Client: My target is a flavin reductase from Actinomycetes. What site does my 65-residue minibinder face?

Target: MNDTSTCSPRTASPVPPGSLRETMRRFATGVAVVATTDRGSTYAAVVNSFTSVSLEPPLVLVCLQVGSRTCEALQRRGAFSICVLADEHREHSQRLARSQPTSDDDAFEVVDGLPTIRGTLAGLLCEVESVQVKGDHVIVVGCVVRTHHAQREPLVFYDGQYRMLDGQAAPDSGAVTATK

Starting binder: SEEDENVIESITESSTPKPNGLGIRALEFRFKSGFKLLADVEMQKDPVTDEQLQEIKTFFLRLLR

The two are predicted to dock like this:
Amino acid sequence: MNDTSTCSPRTASPVPPGSLRETMRRFATGVAVVATTDRGSTYAAVVNSFTSVSLEPPLVLVCLQVGSRTCEALQRRGAFSICVLADEHREHSQRLARSQPTSDDDAFEVVDGLPTIRGTLAGLLCEVESVQVKGDHVIVVGCVVRTHHAQREPLVFYDGQYRMLDGQAAPDSGAVTATK
Amino acid sequence: SEEDENVIESITESSTPKPNGLGIRALEFRFKSGFKLLADVEMQKDPVTDEQLQEIKTFFLRLLR
């Protein structure tokens, strides 16, 4: 197809997927669980594609793969929760101290009909505001109707690995970068 | 015993390959009560390795017990 003149974009060509992936591994994120309930089942997705969008109105977004069961379920439900995960070591110790947690919703607390995970760093309840397919992912924008947060350390994802923050008051455990 | 409904009966792992190399990996937790949690793992633009899937499985087991 074509000729040099018609095949050239007016700007640079897009990078190959591997280049984008490697570059994005330099960008540390938190880790979140997006959850919803549809037809008697709870659907969840563990993602690092969560970010805030706006304060007024209060909007966030998450990106989910096209074909994701969670993405389809939240679209049918029109609502979802987001739970920002804490470092499992600290959260695990607190849950063990509470011991005997066993209720039907022990792992999930139901708020306004949506599953939320107990003991997380932060939680949001969202109504779906918009959904837009972009390439191989779907951008889901949610309007936030409820929030909570706790003083905990985050679970971090960096360089393809789950990490924890190591630069705060921690006894000099080596580099402040996560090389555990 | 009273809230024995938090007992995990089975865990099923699945993977659906995709042409872009980012296939969807998932865990399905089925509880004695009949409750099901279907957890996909979708790190943005990063393939989910076997090790990462097991780390998330362990995290959910601690969270859900």
């Amino acid at each position: 197809m074509n000729d040099t003149s018609t095949c050239s974009p007016r700007t640079a060509s897009p990078v190959p997927p591997g280049s984008l992936r490697e570059t994005m591994r330099r960008f540390a994120t938190g880790v979140a669980v997006v959850a919803t309930t549809d037809r008697g089942s709870t659907y969840a997705a563990v993602v690092n594609s969560f970010t805030s969008v706006s304060l007024e109105p209060p909007l966030v977004l998450v990106c989910l793969q096209v074909g994701s069961r969670t993405c389809e379920a939240l679209q049918r439900r029109g609502a979802f929760s987001i739970c920002v995960l804490a470092d499992e070591h600290r959260e695990h110790s607190q849950r063990l101290a509470r011991s005997q947690p066993t209720s039907d919703d022990d792992a999930f607390e139901v708020v306004d009909g949506l599953p939320t995970i107990r003991g997380t760093l932060a939680g949001l309840l969202c109504e779906v505001e918009s959904v837009q397919v972009k390439g191989d992912h779907v951008i889901v924008v949610g309007c936030v109707v409820r929030t909570h947060h706790a003083q905990r350390e985050p679970l971090v994802f960096y360089d393809g690995q789950y990490r924890m923050l190591d630069g705060q008051a921690a006894p000099d455990s080596g580099a402040v970068t996560a090389t555990k | 015993s009273e809230e024995d409904e938090n007992v995990i009966e089975s865990i099923t792992e699945s993977s659906t390959p995709k042409p872009n190399g980012l296939g969807i990996r998932a865990l399905e937790f089925r509880f004695k009560s009949g409750f099901k949690l279907l957890a996909d793992v979708e790190m943005q633009k990063d393939p989910v390795t076997d090790e990462q899937l097991q780390e998330i499985k362990t995290f959910f087991l601690r969270l859900l017990r």

Consultant: The site is an exposed strand edge with neighboring helices and loops. The binder's third strand pairs with that edge, the following loop runs along the surface, and its helix covers a largely hydrophobic patch. All structures here, and all gains, losses and ties, are computed estimates rather than measurements.

Client: What does the binder mutation Asp46Leu do?

Consultant: Predicted binding is about unchanged. In the loop after the third strand, Asp46 forms a salt bridge with target Arg25. Leucine instead packs against target Arg21, Arg25 and Phe157, perhaps offsetting the lost charge pair. The start remains the parent, meaning the best design so far, on which each variant is built.

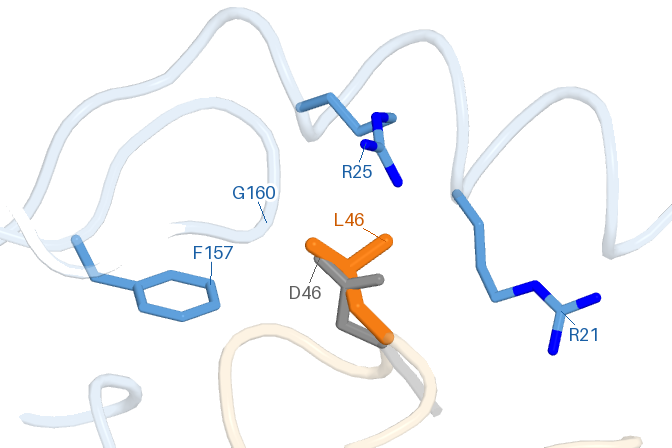
Asp46Leu is shown with target Arg21, Arg25 and Phe157, with the old side chain gray, the new one orange and target residues blue. The close-ups each come from a single predicted structure, whose polar contacts are dashed; the text follows the consensus of the predictions, so the two can differ.

Client: And Asp46Leu together with Glu3Lys?

Consultant: That variant is level with the parent by the score. Leu46 makes the same contacts as before. Near the binder's N-terminus, Glu3 rests against target Thr102, whereas lysine finds no steady partner, so that contact seems dispensable. Neither mutation is kept.

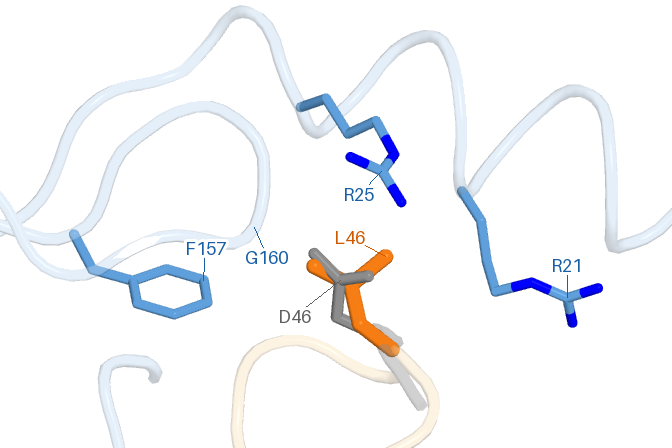
Asp46Leu appears beside target Arg21, Arg25, Phe157 and Gly160.

Client: How about Met43Phe?

Consultant: It has little effect on predicted binding, and methionine stays. This loop residue lies among target Val31, Val46, Val47, Asn48, Phe157 and Tyr162. Phenylalanine reaches all but Val31, suggesting that the pocket accepts another large hydrophobic group without rewarding it.

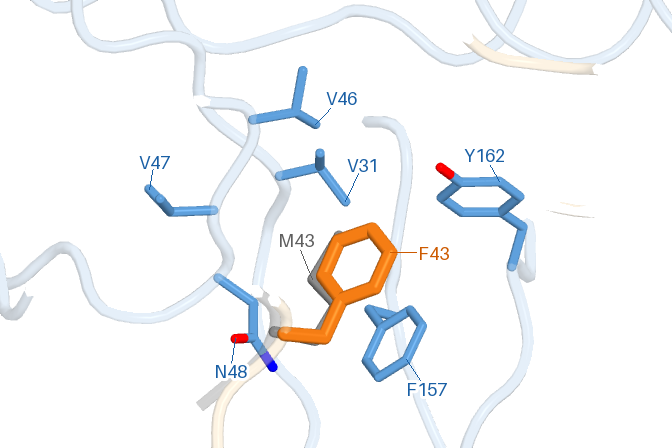
Met43Phe is drawn among target Val31, Val46, Val47, Asn48, Phe157 and Tyr162.

Client: What happens with Asn6Leu?

Consultant: The score rates it about equal, so the parent stands. Asn6, in the binder's N-terminal loop, only grazes target Pro101, Thr102 and Asp104, and leucine holds no lasting contact. A greasier side chain presumably offers little unless it is buried.

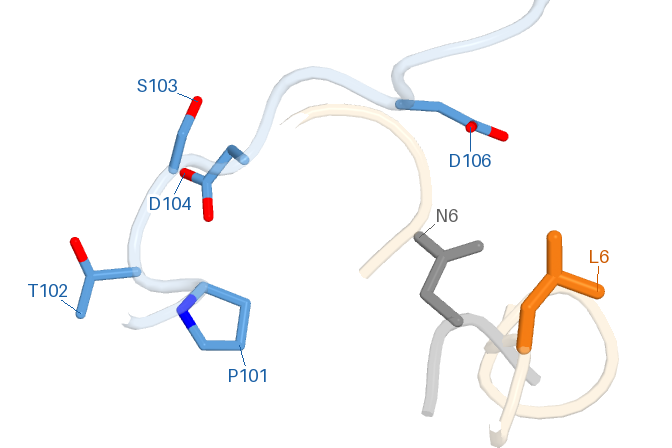
Asn6Leu is shown with target Pro101, Thr102 and Asp104.

Client: Take Glu3Pro with Arg62Leu.

Consultant: Together they are neutral for predicted binding and are not carried forward. Pro3 loses the contact with target Thr102. On the binder's helix, Arg62 leans against target His92; leucine keeps that packing and also meets target Glu88. A positive charge there appears unnecessary in this parent.

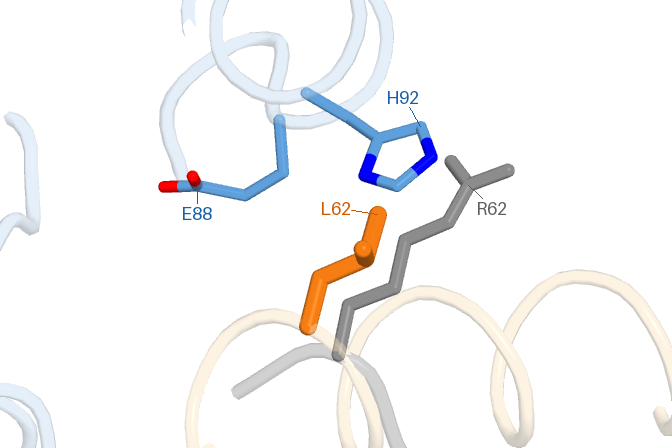
Arg62Leu appears with target Glu88 and His92.

Client: What about Glu2Gly with Phe60Asp?

Consultant: The pair is predicted to impair binding severely and is dropped. Binder Glu2 has no steady target contact, while Phe60, on the helix, sits against target Val33 and Val46. The variant cannot be placed reliably on the target, so its contacts are unknown. Burying a carboxylate against valines is costly, which makes Phe60Asp the likelier cause, although it is not tested alone.

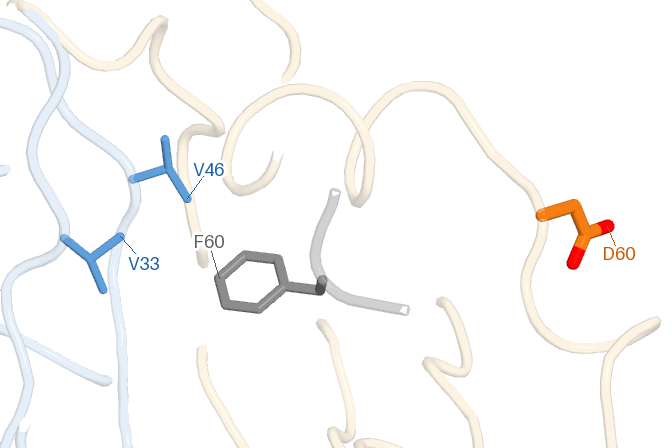
Phe60Asp is laid onto the parent's pose beside target Val33 and Val46.

Client: And Glu2Thr with Asn6His?

Consultant: By the score, it is essentially a tie, and the parent stays. Neither glutamate nor threonine at binder position 2 engages the target, and His6 gives up asparagine's faint brush with it. This end of the binder seems to contribute little.

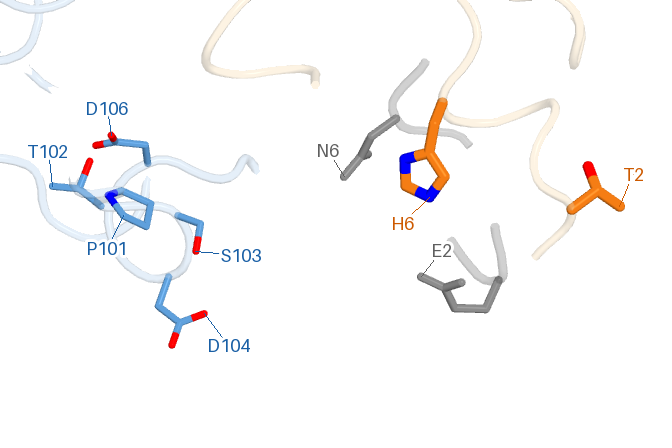
Asn6His and Glu2Thr are shown with target Pro101, Thr102 and Asp104.

Client: How does Lys36Asn fare?

Consultant: Predicted binding hardly moves, so lysine remains. Lys36, in the third strand, makes a backbone hydrogen bond with target Thr42, which asparagine only skims. Meanwhile, binder Phe60 and Leu63 gain packing against target Phe108, which may compensate.

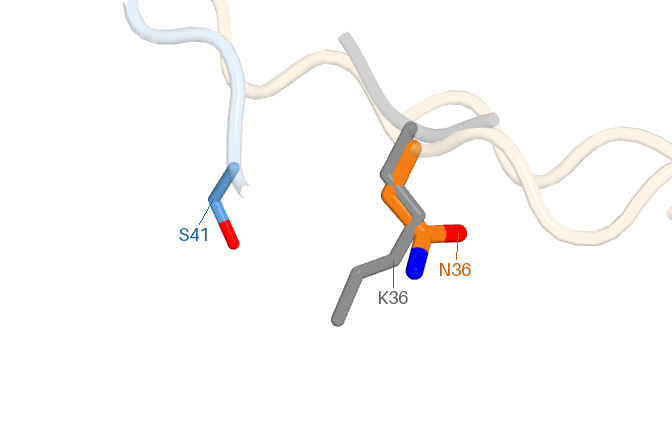
Lys36Asn is drawn beside target Ser41.

Client: What does Asp40Glu do?

Consultant: It is predicted to improve binding greatly, and this variant becomes the parent. Asp40, also in the third strand, pairs through its backbone with target Ala44 and Val46 and forms a salt bridge with target Arg69. Glutamate keeps the pairing but trades the salt bridge for hydrogen bonds to the target's Ser68 and Thr70 side chains and the backbone of Arg69 and Thr70.

The charge is the same, so reach is the probable explanation. An extra methylene can bring the carboxylate to the start of a target helix, where exposed backbone NH groups suit a negative charge.

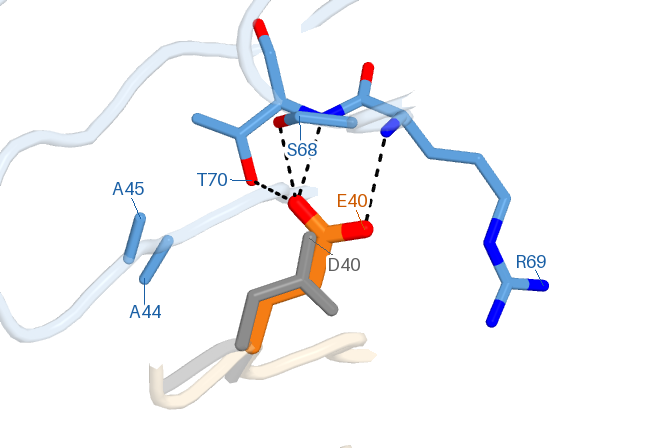
Asp40Glu appears with target Ala44, Ala45, Ser68, Arg69 and Thr70.

Client: On that parent, what about Ala39Val with Glu42Gln?

Consultant: This variant is superior by the score, and both mutations are kept. In the binder's strand, Ala39 lightly touches target Ala44, and valine adds only a glancing contact with target Val46. Just beyond the strand, Glu42 pairs with the backbone of target Val46 and packs against target Gln65. Glutamine retains both, and adds packing with target Leu64 and hydrogen bonds to target Ser68 and the Gln65 backbone.

Glu42 makes those same contacts in the starting design, so a neutral amide may simply sit more easily near the new Glu40 carboxylate. Still, neither mutation can be credited separately.

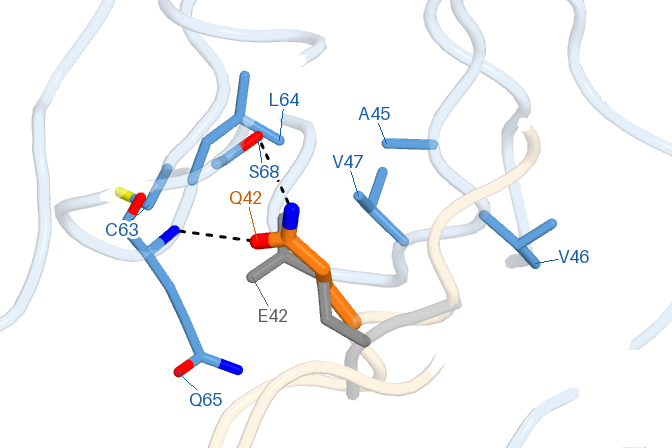
Glu42Gln is shown with target Val46, Leu64, Gln65 and Ser68.

Client: And Ile56Leu with Arg62Glu?

Consultant: That combination is inferior by the score, so the parent is retained. Both positions are on the binder's helix. Leu56 preserves isoleucine's contact with target Val46 and adds target Tyr162. Arg62 here forms a salt bridge with target Glu88 and a hydrogen bond with target His92, whereas glutamate has no stable contact. Repulsion from Glu88 is plausible, but binder Phe60 and Leu63 also lose some packing, and either mutation could be responsible.

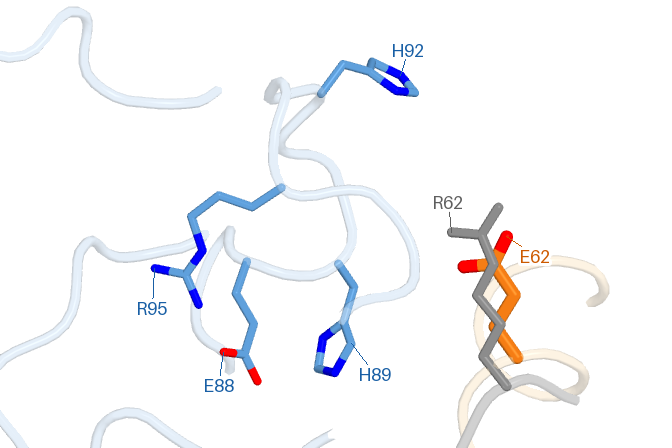
Arg62Glu is drawn with target Glu88, His89, His92 and Arg95.

Client: What comes of Lys45Asn?

Consultant: Binding is predicted to improve, and Asn45 joins the parent. Both residues hydrogen-bond to target Arg21 through the loop's backbone, but asparagine also packs against it. Nearby, binder Gln44 picks up target His137, and binder Asp46 picks up target Phe157. Removing a positive charge beside an arginine may let the loop settle closer.

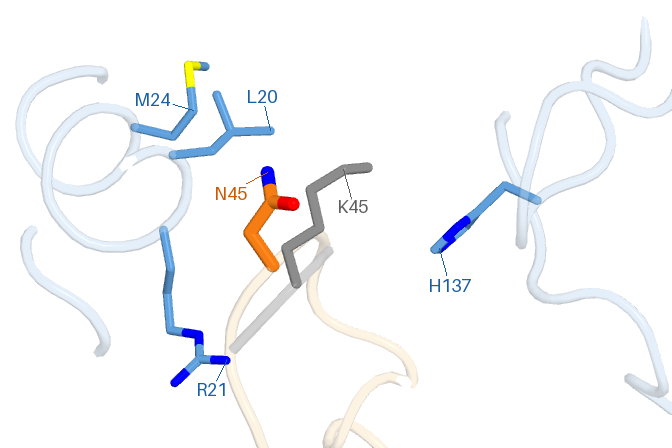
Lys45Asn appears among target Leu20, Arg21, Met24 and His137.

Client: How about Leu38Val with Arg62Tyr?

Consultant: The score rates this variant superior, making it the parent. Val38 keeps leucine's strand pairing with target Thr42 and Ala44 and its packing against target Tyr43 and Arg69. Arg62, in the preceding parent, lies near the like charge of target Arg95. Tyrosine instead nestles against target Ser93, Leu96 and Asp106, hydrogen-bonding to the Asp106 backbone. Elsewhere, binder Glu28 gains a salt bridge with target Arg69.

A neutral ring with a hydroxyl could relieve repulsion while adding contact, and valine generally favors strands, so both may contribute.

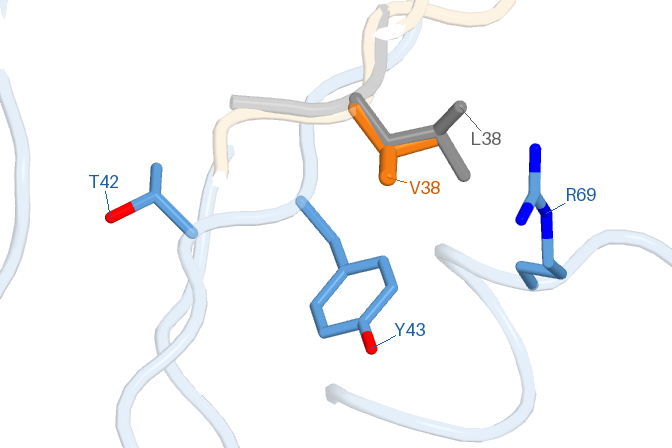
Leu38Val is shown beside target Thr42, Tyr43 and Arg69.

Client: What if Met43Phe comes with Asn45Phe?

Consultant: Predicted binding stays much the same, and neither is adopted. Phe43 keeps target Asn48, Phe157 and Tyr162 but loses Val46 and Val47. Phe45 adds target Leu20 to the packing against Arg21 and Met24, but lacks the backbone hydrogen bond to Arg21. The loop's gains and losses may cancel.

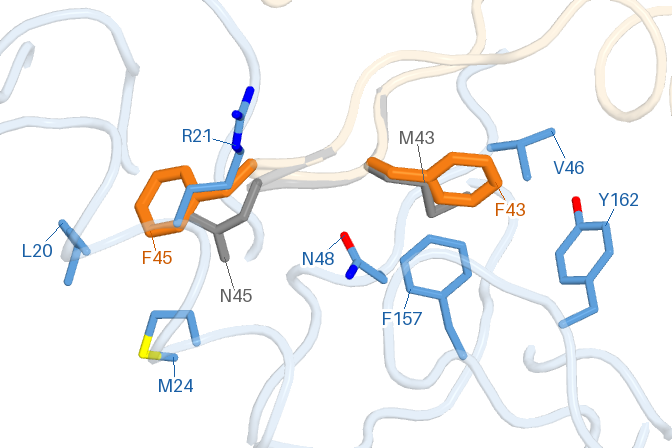
Met43Phe and Asn45Phe appear with target Leu20, Arg21, Met24, Asn48, Phe157 and Tyr162.

Client: And Phe35Lys?

Consultant: It is comparable to the parent by the score, so phenylalanine stays. Early in the third strand, Phe35 rests on target Thr42, while lysine touches target Gly40. Neighboring binder Lys36 gains a backbone hydrogen bond to target Ser41. An aromatic ring seems optional here.

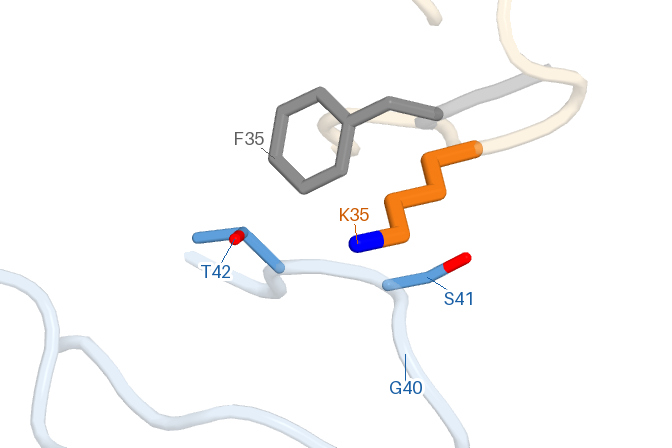
Phe35Lys is drawn with target Gly40, Ser41 and Thr42.

Client: What does Asp46Ser do?

Consultant: No real change in binding is predicted, and the parent stands. Serine replaces the salt bridge to target Arg25 with a hydrogen bond and still touches target Phe157. As with leucine earlier, the result suggests that this position does not need a charge.

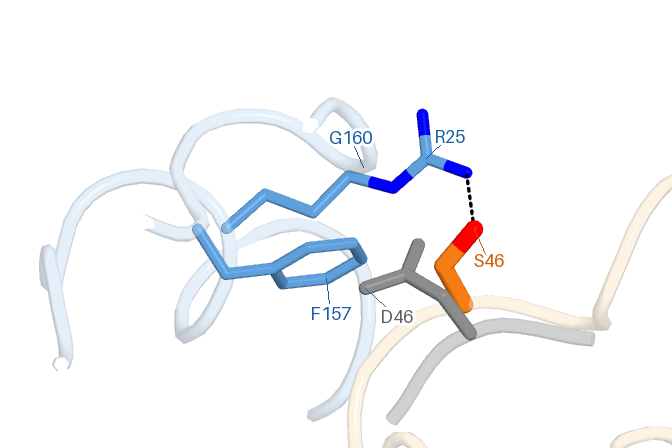
Asp46Ser is shown with target Arg25, Phe157 and Gly160.

Client: Which design is best overall?

Consultant: The one carrying Leu38Val, Ala39Val, Asp40Glu, Glu42Gln, Lys45Asn and Arg62Tyr. It is far superior to the start by the score, and its interface is confidently predicted.

Final binder: SEEDENVIESITESSTPKPNGLGIRALEFRFKSGFKLVVEVQMQNDPVTDEQLQEIKTFFLYLLR

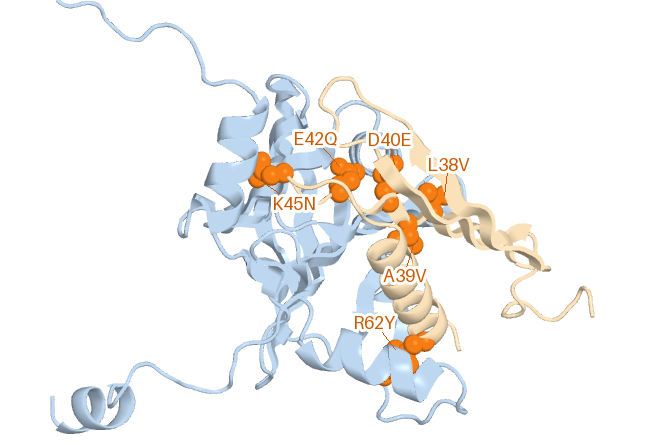
The final complex shows the target in pale blue and the binder in pale orange, with side chains that differ from the start as orange spheres.

Client: So what does this target want from a binder?

Consultant: The predictions favor a strand whose backbone pairs with target Thr42, Ala44 and Val46, with glutamate at binder position 40 reaching the target's Ser68 to Thr70 stretch. Glutamine at 42 and valines at 38 and 39 are favored too, though only tested in combinations.

In the binder's loop, they favor asparagine over lysine at 45 and accept methionine or phenylalanine at 43. On its helix, hydrophobic Phe59, Phe60 and Leu63 cover the target's nonpolar patch, and tyrosine appears to suit 62. Binder positions 35 and 46 and the N-terminal loop look tolerant.

Avoid acidic side chains at binder positions 60 and 62, bearing in mind that both warnings come from paired mutations.